How can a small helical protein grip a surface where leucine, valine and alanine side chains lie beside charged groups and exposed backbone? It has to cover the nonpolar parts without leaving polar atoms short of partners. That was the problem posed by this site on a DUF4440 domain-containing protein from Actinomycetes. Every structure and every statement about binding here came from computation, and none from experiment.

Target sequence: MTDLIFAEVVRHHEDLARWLGSEAEPGLLDTFRAMHRPEFSLVAIDGVRIDLPALAGALAGARNAVPGLKIGIEEFELLVRTDQVVVCRFLERHSVGSLRRVTAVLVPDPTARYGVRWLSVHETPVL

Starting binder, 64 residues: RREARERFAAILFVAKRFFGDSKNPKARELFRYAMEELKKIKDSDDEDFEKFVEEFRRMASELQ

The predicted pose of the binder on its target:
């Protein structure tokens, strides 16, 4: 149970880091985007809300923008799991020095690679 | 044009997300550099923007 959610969180960020940090295959962005609900939104560290079209648009122009980027997941916590919703929290560590505490909401979807898709992310910088 | 504006937005997104709150002094300098350069080219000459993007990637790679 927890292993599948953690696997999705890890794989999601590995895909993001590969896109941002290398000359990744162009289809990776499509795969990454597909792991989100259409209504997905992210609240960034400055409080700005970013929807999926805006996120995908920014990422499309950012292929290999940070060569060598790695993203690590630490302190994973499963907070809520029901048939309708998953809520988790983790640390997101960037190889370039930034560190975020993230709360994420995912929804069950049996067609997804690990049975969930991303609905919302809220990031807080760790000072 | 439209393509340059999209790349401007992409670099701004990356700069804010990965360098704006970093404790790494070199990452903070890259963020400041990006913000200052983006002000200069916001109604872009495509060639100037391409040069900026190449330099940004080079500096970011040195953080690894």
């Amino acid at each position: 149970m927890t292993d599948l959610i953690f696997a999705e969180v890890v794989r999601h960020h590995e895909d993001l880091a590969r896109w941002l940090g290398s000359e990744a295959e162009p289809g990776l962005l499509d795969t990454f985007r597909a792991m989100h609900r259409p209504e997905f939104s992210l609240v960034a560290i400055d409080g700005v809300r970013i929807d999926l079209p805006a996120l995908a648009g920014a990422l499309a122009g950012a292929r290999n923008a940070v060569p060598g980027l790695k993203i690590g997941i630490e302190e994973f916590e499963l907070l809520v799991r029901t048939d309708q919703v998953v809520v988790c929290r983790f640390l997101e560590r960037h190889s370039v020095g930034s560190l975020r505490r993230v709360t994420a909401v995912l929804v069950p979807d049996p067609t997804a690679r690990y049975g969930v898709r991303w609905l919302s992310v809220h990031e807080t910088p760790v000072l | 044009r439209r393509e340059a504006r999209e790349r401007f937005a992409a670099i701004l997104f990356v700069a804010k997300r990965f360098f704006g709150d970093s404790k790494n002094p070199k990452a903070r300098e890259l963020f400041r550099y990006a913000m200052e350069e983006l002000k200069k080219i916001k109604d872009s000459d495509d060639e100037d923007f391409e040069k900026f993007v190449e330099e940004f990637r080079r500096m970011a790679s040195e953080l690894q």

The binder met the target with its first and third helices and the loop following each. Each variant was compared with the baseline, the best design up to that point.

The first variant was F18Y/S61A. Binder F18, on helix 1, sat among target L20, L69, H94 and V96 and made a backbone hydrogen bond to S98, while S61, on helix 3, rested on target P67. The pair was predicted to weaken binding. A61 still touched P67, but Y18 lost V96 and the S98 bond, suggesting that a hydroxyl fitted poorly in this largely nonpolar pocket.

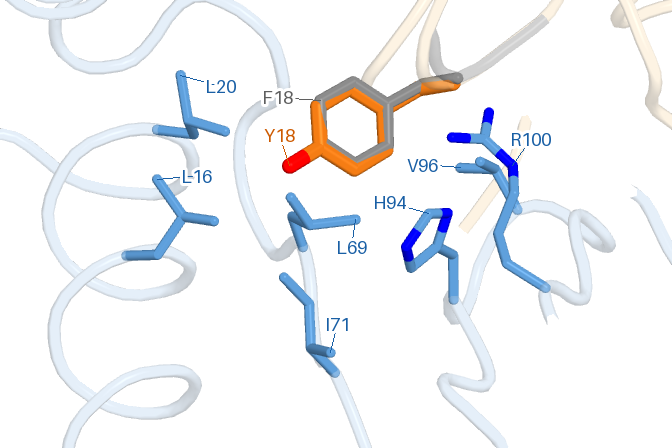
F18Y near target L20, L69, H94 and V96, with the old side chain gray, the new one orange and target residues blue. Here and below, any dashes link polar atoms that lie close in one sampled model; the text goes by what most predictions agree on, which may be fewer bonds.

R17N/N24V changed an arginine on helix 1 that formed salt bridges with target E92 and E123 and a backbone hydrogen bond to R100, along with a loop residue that had no steady contact. Predicted affinity decreased sharply. No reliable pose emerged, plausibly because asparagine is too short and lacks the charge to pair with the glutamates.

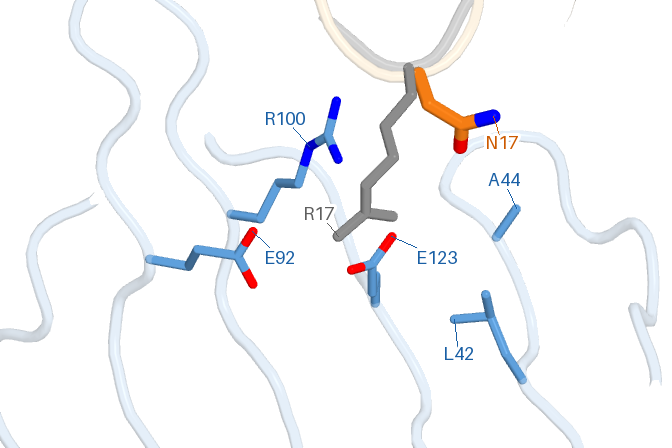
R17N with target E92, R100 and E123.

R17P/K23Q replaced the same arginine and a loop lysine that lay against target L127 and hydrogen-bonded to its backbone. It underperformed badly in silico, and the binder could not be placed with confidence. Proline removes the charge and may also have distorted the helix, though K23Q could have contributed.

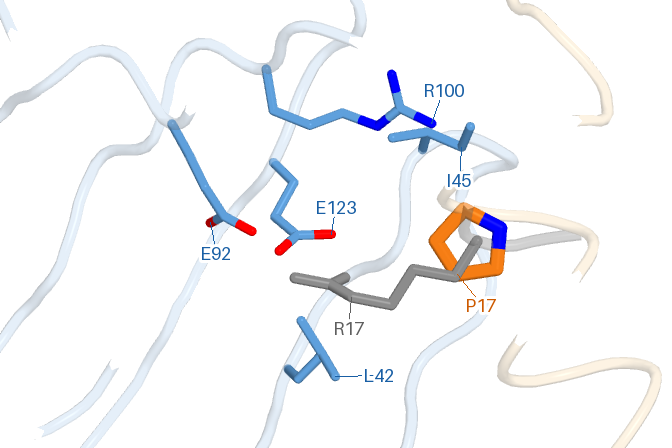
R17P beside target E92, R100 and E123.

F19Y added a hydroxyl to a helix 1 ring lying on target V66 and V96. Predicted affinity decreased. Y19 kept both valines, but binder A60 lost target V66 and binder Q64 lost its hydrogen bond to target S95. The hydroxyl may have nudged the end of helix 3 out of position.

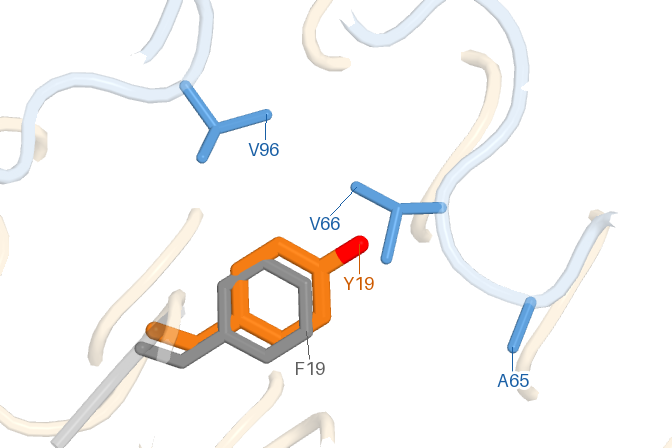
F19Y against target A65, V66 and V96.

In F13S/S22F, the helix 1 phenylalanine had covered target I50, L55 and A58, whereas loop residue S22 had no regular partner. The swaps were predicted to weaken binding greatly. The model found no dependable pose, probably because serine could not cover that hydrophobic patch, although neither swap was tried alone.

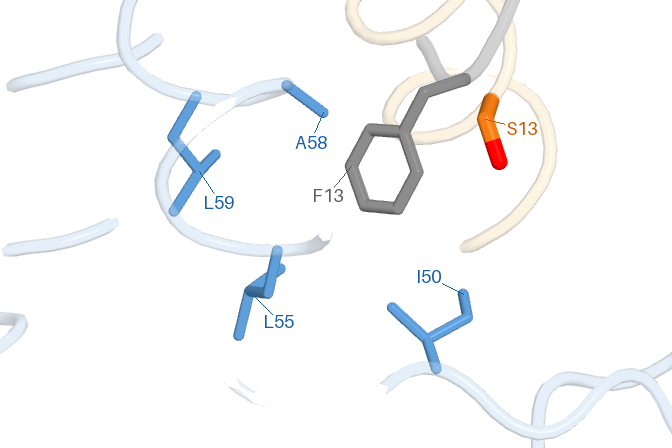
F13S, laid onto the earlier design's pose, with target I50, L55, A58 and L59.

R17L/L63M altered the salt-bridging arginine and a helix 3 leucine that touched target V96. Predicted affinity fell steeply. L17 retained the backbone bond to R100 but neither salt bridge, M63 only grazed target S95 and V96, and binder F18 lost V96. All three replacements of R17 had removed its charge, a likely common cause, though each came with a second swap.

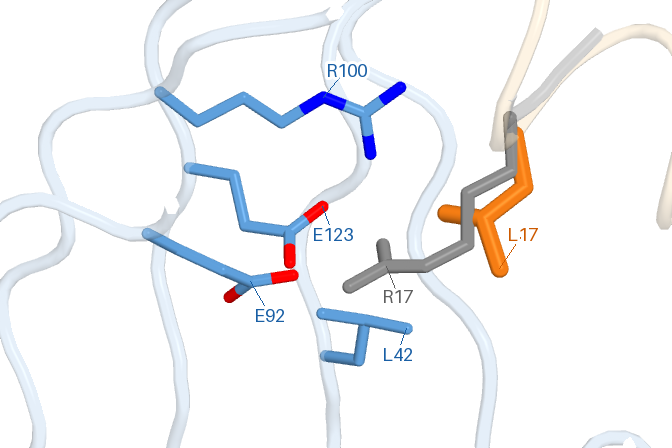
R17L among target L42, E92, R100 and E123.

F18I put a branched aliphatic side chain in place of the ring in the L20/L69/H94/V96 pocket. This variant underperformed in silico. I18 held target L20, L69 and the S98 bond but missed H94 and V96, and binder R17 lost its bridge to E92. Hydrophobicity alone was apparently not enough without the ring's reach.

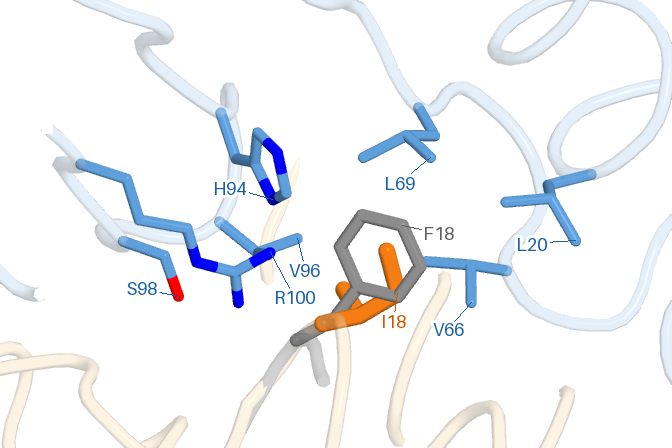
F18I with target L20, L69, H94, V96 and S98.

A60F enlarged a helix 3 alanine that sat against target V66. It was predicted to weaken binding severely, and no trustworthy pose remained. A space suited to a methyl group probably had no room for a phenyl ring.

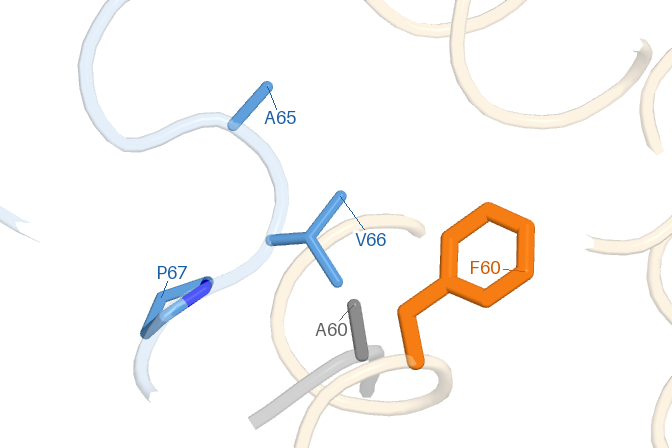
A60F next to target A65, V66 and P67.

E55K/Q64N reversed a helix 3 charge with no steady target contact and shortened the binder's terminal glutamine, which touched target G68 and hydrogen-bonded to S95. Predicted affinity increased, and this became the baseline. Binder N64 kept the S95 bond and gained one to the backbone of target P67, while binder K23 lost its bond to L127. The shorter amide may have suited this target loop better, but an effect of K55 could not be excluded.

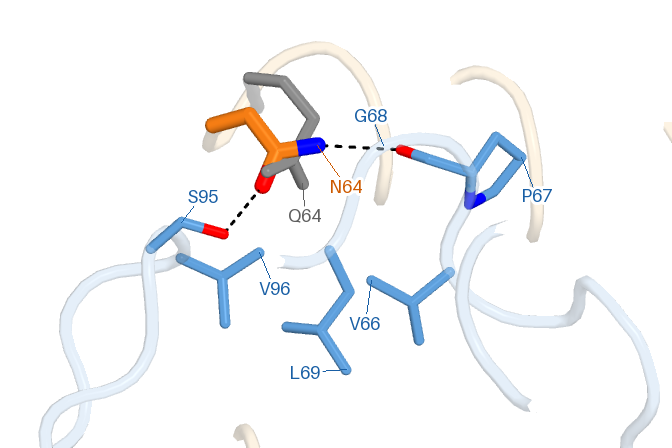
Q64N with target P67, G68 and S95.

F18S exchanged the pocket-filling phenylalanine for a small polar residue. The variant underperformed by a wide margin in silico. S18 hydrogen-bonded to target H94 and kept the S98 bond, but the nonpolar packing vanished, and binder R17 sat close to the like charge of target R100. A hydrogen bond seemed a poor trade for a filled pocket.

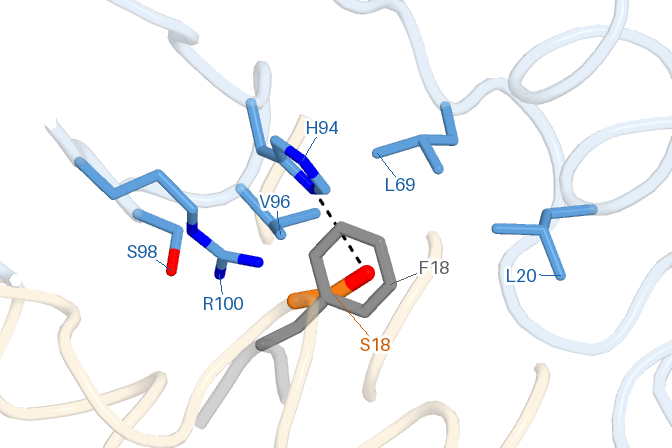
F18S facing target L20, L69, H94 and V96.

A10S added a hydroxyl to a helix 1 alanine resting on target A58 and G61. It was predicted to strengthen binding and was carried forward. S10 preserved both contacts and hydrogen-bonded to the backbone of A58. Serine was presumably small enough to keep the two helices close while reaching an exposed carbonyl.

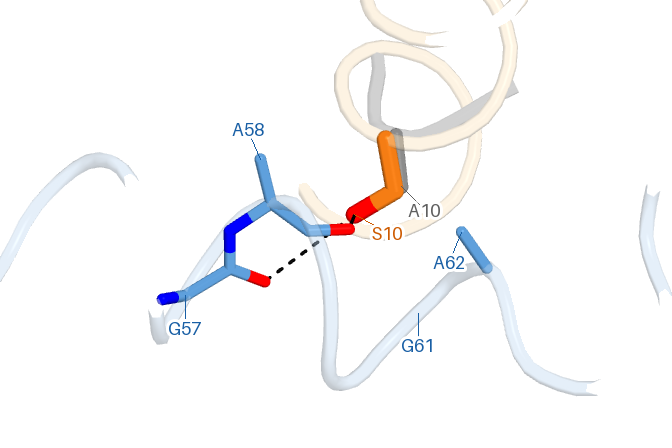
A10S against target G57, A58, G61 and A62.

F8K/S61A combined a helix 1 phenylalanine that made no lasting target contact with the serine on target P67. It outperformed the baseline in silico and replaced it. K8 stayed off the target, A61 packed on P67, and binder F19 regained contact with target V66. Alanine may suit both the helix and the proline ring, which would point to F18Y as the trouble in the first variant, but the gain could also have come from K8.

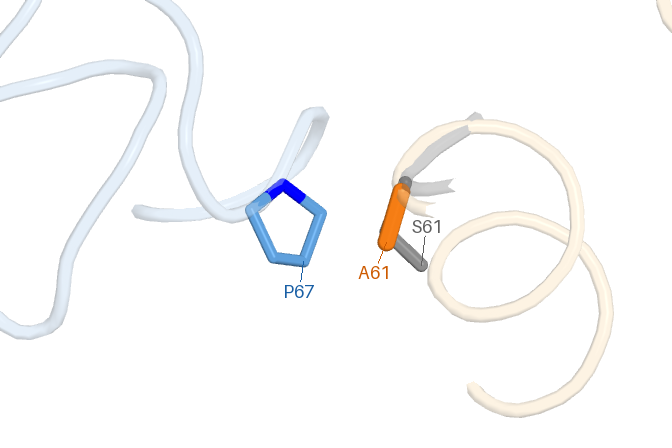
S61A beside target P67.

A34S/E54K changed residues on helices 2 and 3, neither in steady contact with the target. Predicted affinity was essentially unchanged, so the baseline stood. Both stayed clear of the interface. Binder K16 gained a salt bridge to target D46 and binder K23 touched L127, to no evident benefit.

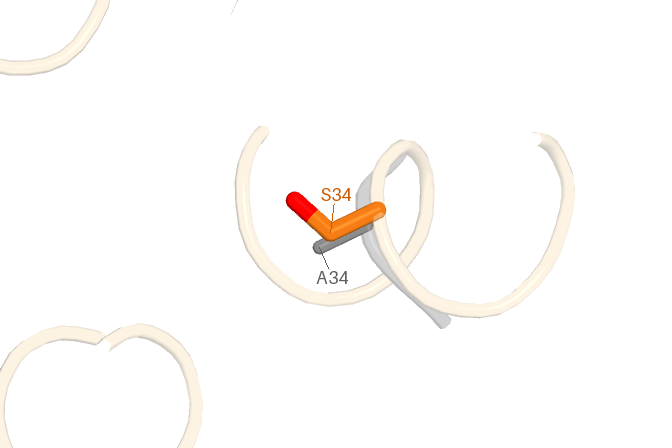
A34S, with no target residue close enough to draw.

K40R/L63I swapped a helix 2 lysine away from the interface and the leucine on target V96. It matched the baseline in silico and was not kept. I63 still packed on V96, suggesting that this contact accepted a similar hydrophobic side chain.

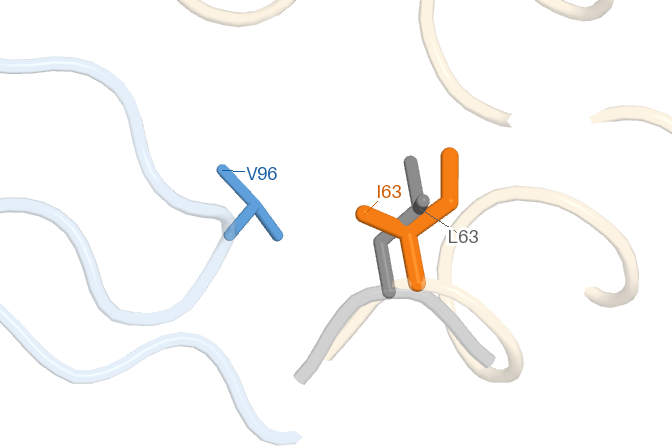
L63I against target V96.

F56Y/L63T introduced hydroxyls at two helix 3 positions, which touched target A65 and V96 respectively. Predicted affinity decreased greatly. Both contacts survived, so they did not explain the loss. Placing polar groups in nonpolar surroundings was one possible cost.

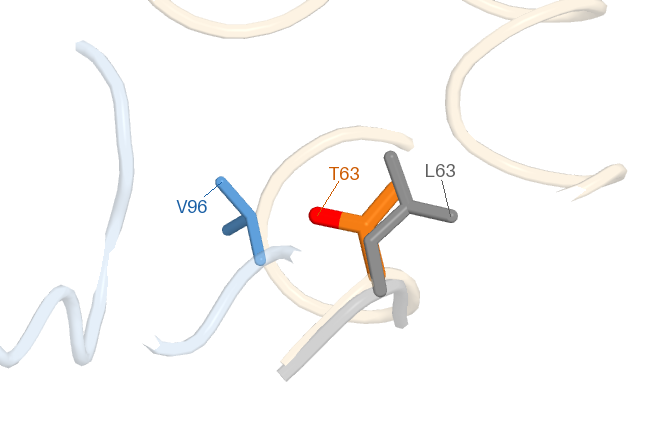
L63T against target V96.

D21Q/F31Y replaced a loop aspartate that touched target I45 and formed a salt bridge with R100, plus a helix 2 residue with no steady contact. The pair was predicted to leave binding about the same and was set aside. Q21 kept I45 but lost the bridge, which was either dispensable or offset by the one that appeared between binder K16 and target D46.

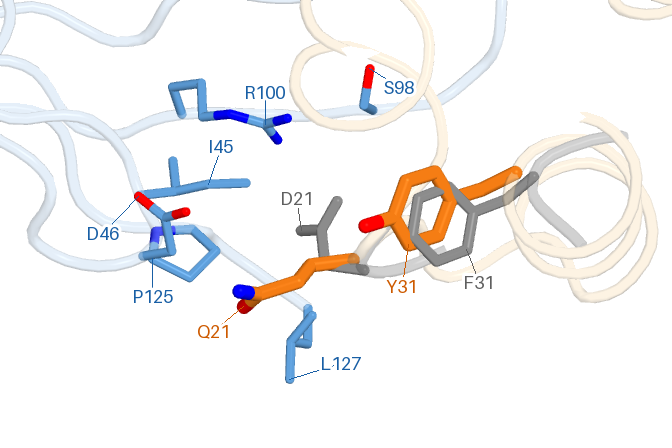
D21Q and F31Y, with target I45, D46 and R100.

A34S was then tried alone, at its helix 2 position off the interface. Predicted affinity held level, and the baseline stayed. S34 made no steady contact. Binder K16 again paired with target D46, as it had after several unrelated swaps, so that bridge probably owed little to any of them.

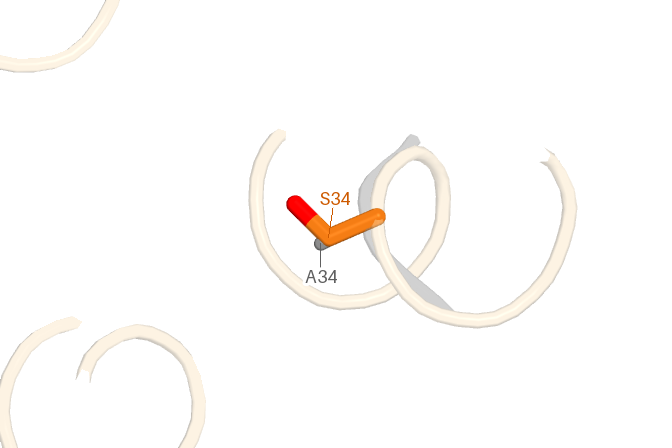
A34S, without any target residue in drawing range.

F19W/N64H enlarged the ring on target V66 and V96 and the terminal residue bonded to target P67 and S95. It was predicted to weaken binding markedly. W19 kept both valines and H64 kept both bonds while adding packing on target G68 and S95, but binder S10 lost a hydrogen bond to the backbone of target G57. The added bulk may have shifted the binder, though the contacts gave no clear explanation.

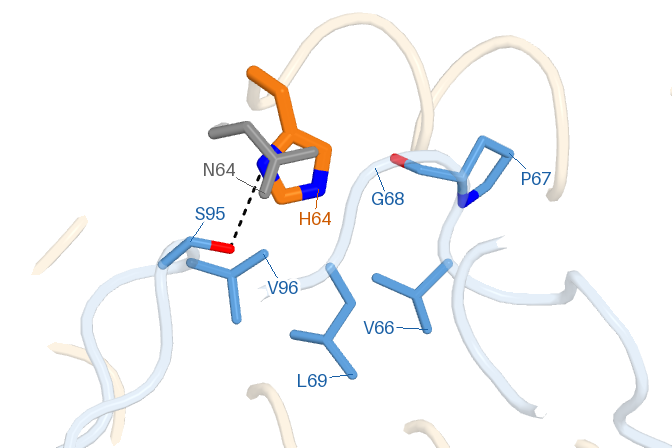
N64H with target P67, G68 and S95.

F18L/L63T changed the pocket phenylalanine and the leucine on target V96. It underperformed in silico. L18 touched target V66, L69 and H94 but lost L20 and V96, and binder R57 lost a bond to the backbone of target R63. T63 stayed on V96. Leucine probably filled the pocket less completely, and the milder loss than with F56Y/L63T hinted that F56Y had carried a cost of its own.

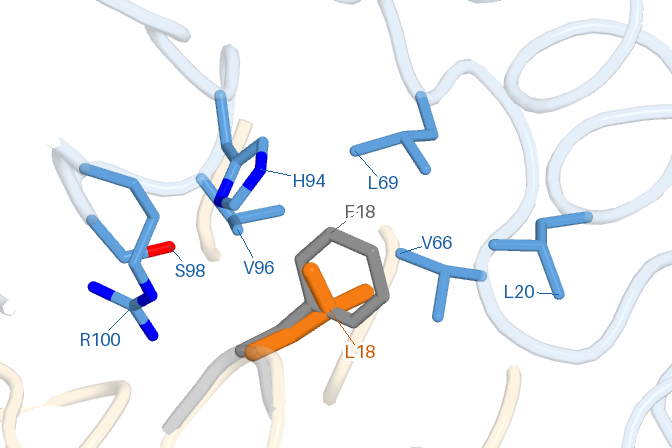
F18L with target L20, V66, L69, H94 and V96.

The best design overall carried F8K/A10S/E55K/S61A/Q64N. It had a confidently modelled interface and far outperformed the starting binder in silico.

Final sequence: RREARERKASILFVAKRFFGDSKNPKARELFRYAMEELKKIKDSDDEDFEKFVEKFRRMAAELN

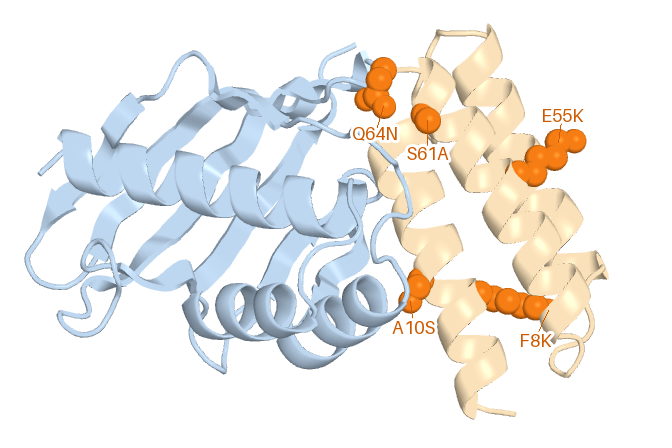
The final complex, with the target pale blue, the binder pale orange and side chains that differ from the start as orange spheres.

For this target, the predictions favored a hydrophobic core of phenylalanines on the binder: F18 in the L20/L69/H94/V96 pocket, F19 on V66 and V96, and, on evidence from paired swaps, F13 on I50, L55 and A58 and F56 on A65. Beside that core they favored arginine at 17, facing target E92 and E123. Close approaches suited small residues, with serine at 10 bonding to the target's G57 and A58 backbone and alanine at 60 and 61 against V66 and P67. Position 63 accepted leucine or isoleucine, and the best design ended in an asparagine bonded to target P67 and S95. The changes to avoid, by these predictions, were removing the charge at 17, shrinking the core rings or adding hydroxyls to them, and putting bulk at 60 or at 19 and 64 together.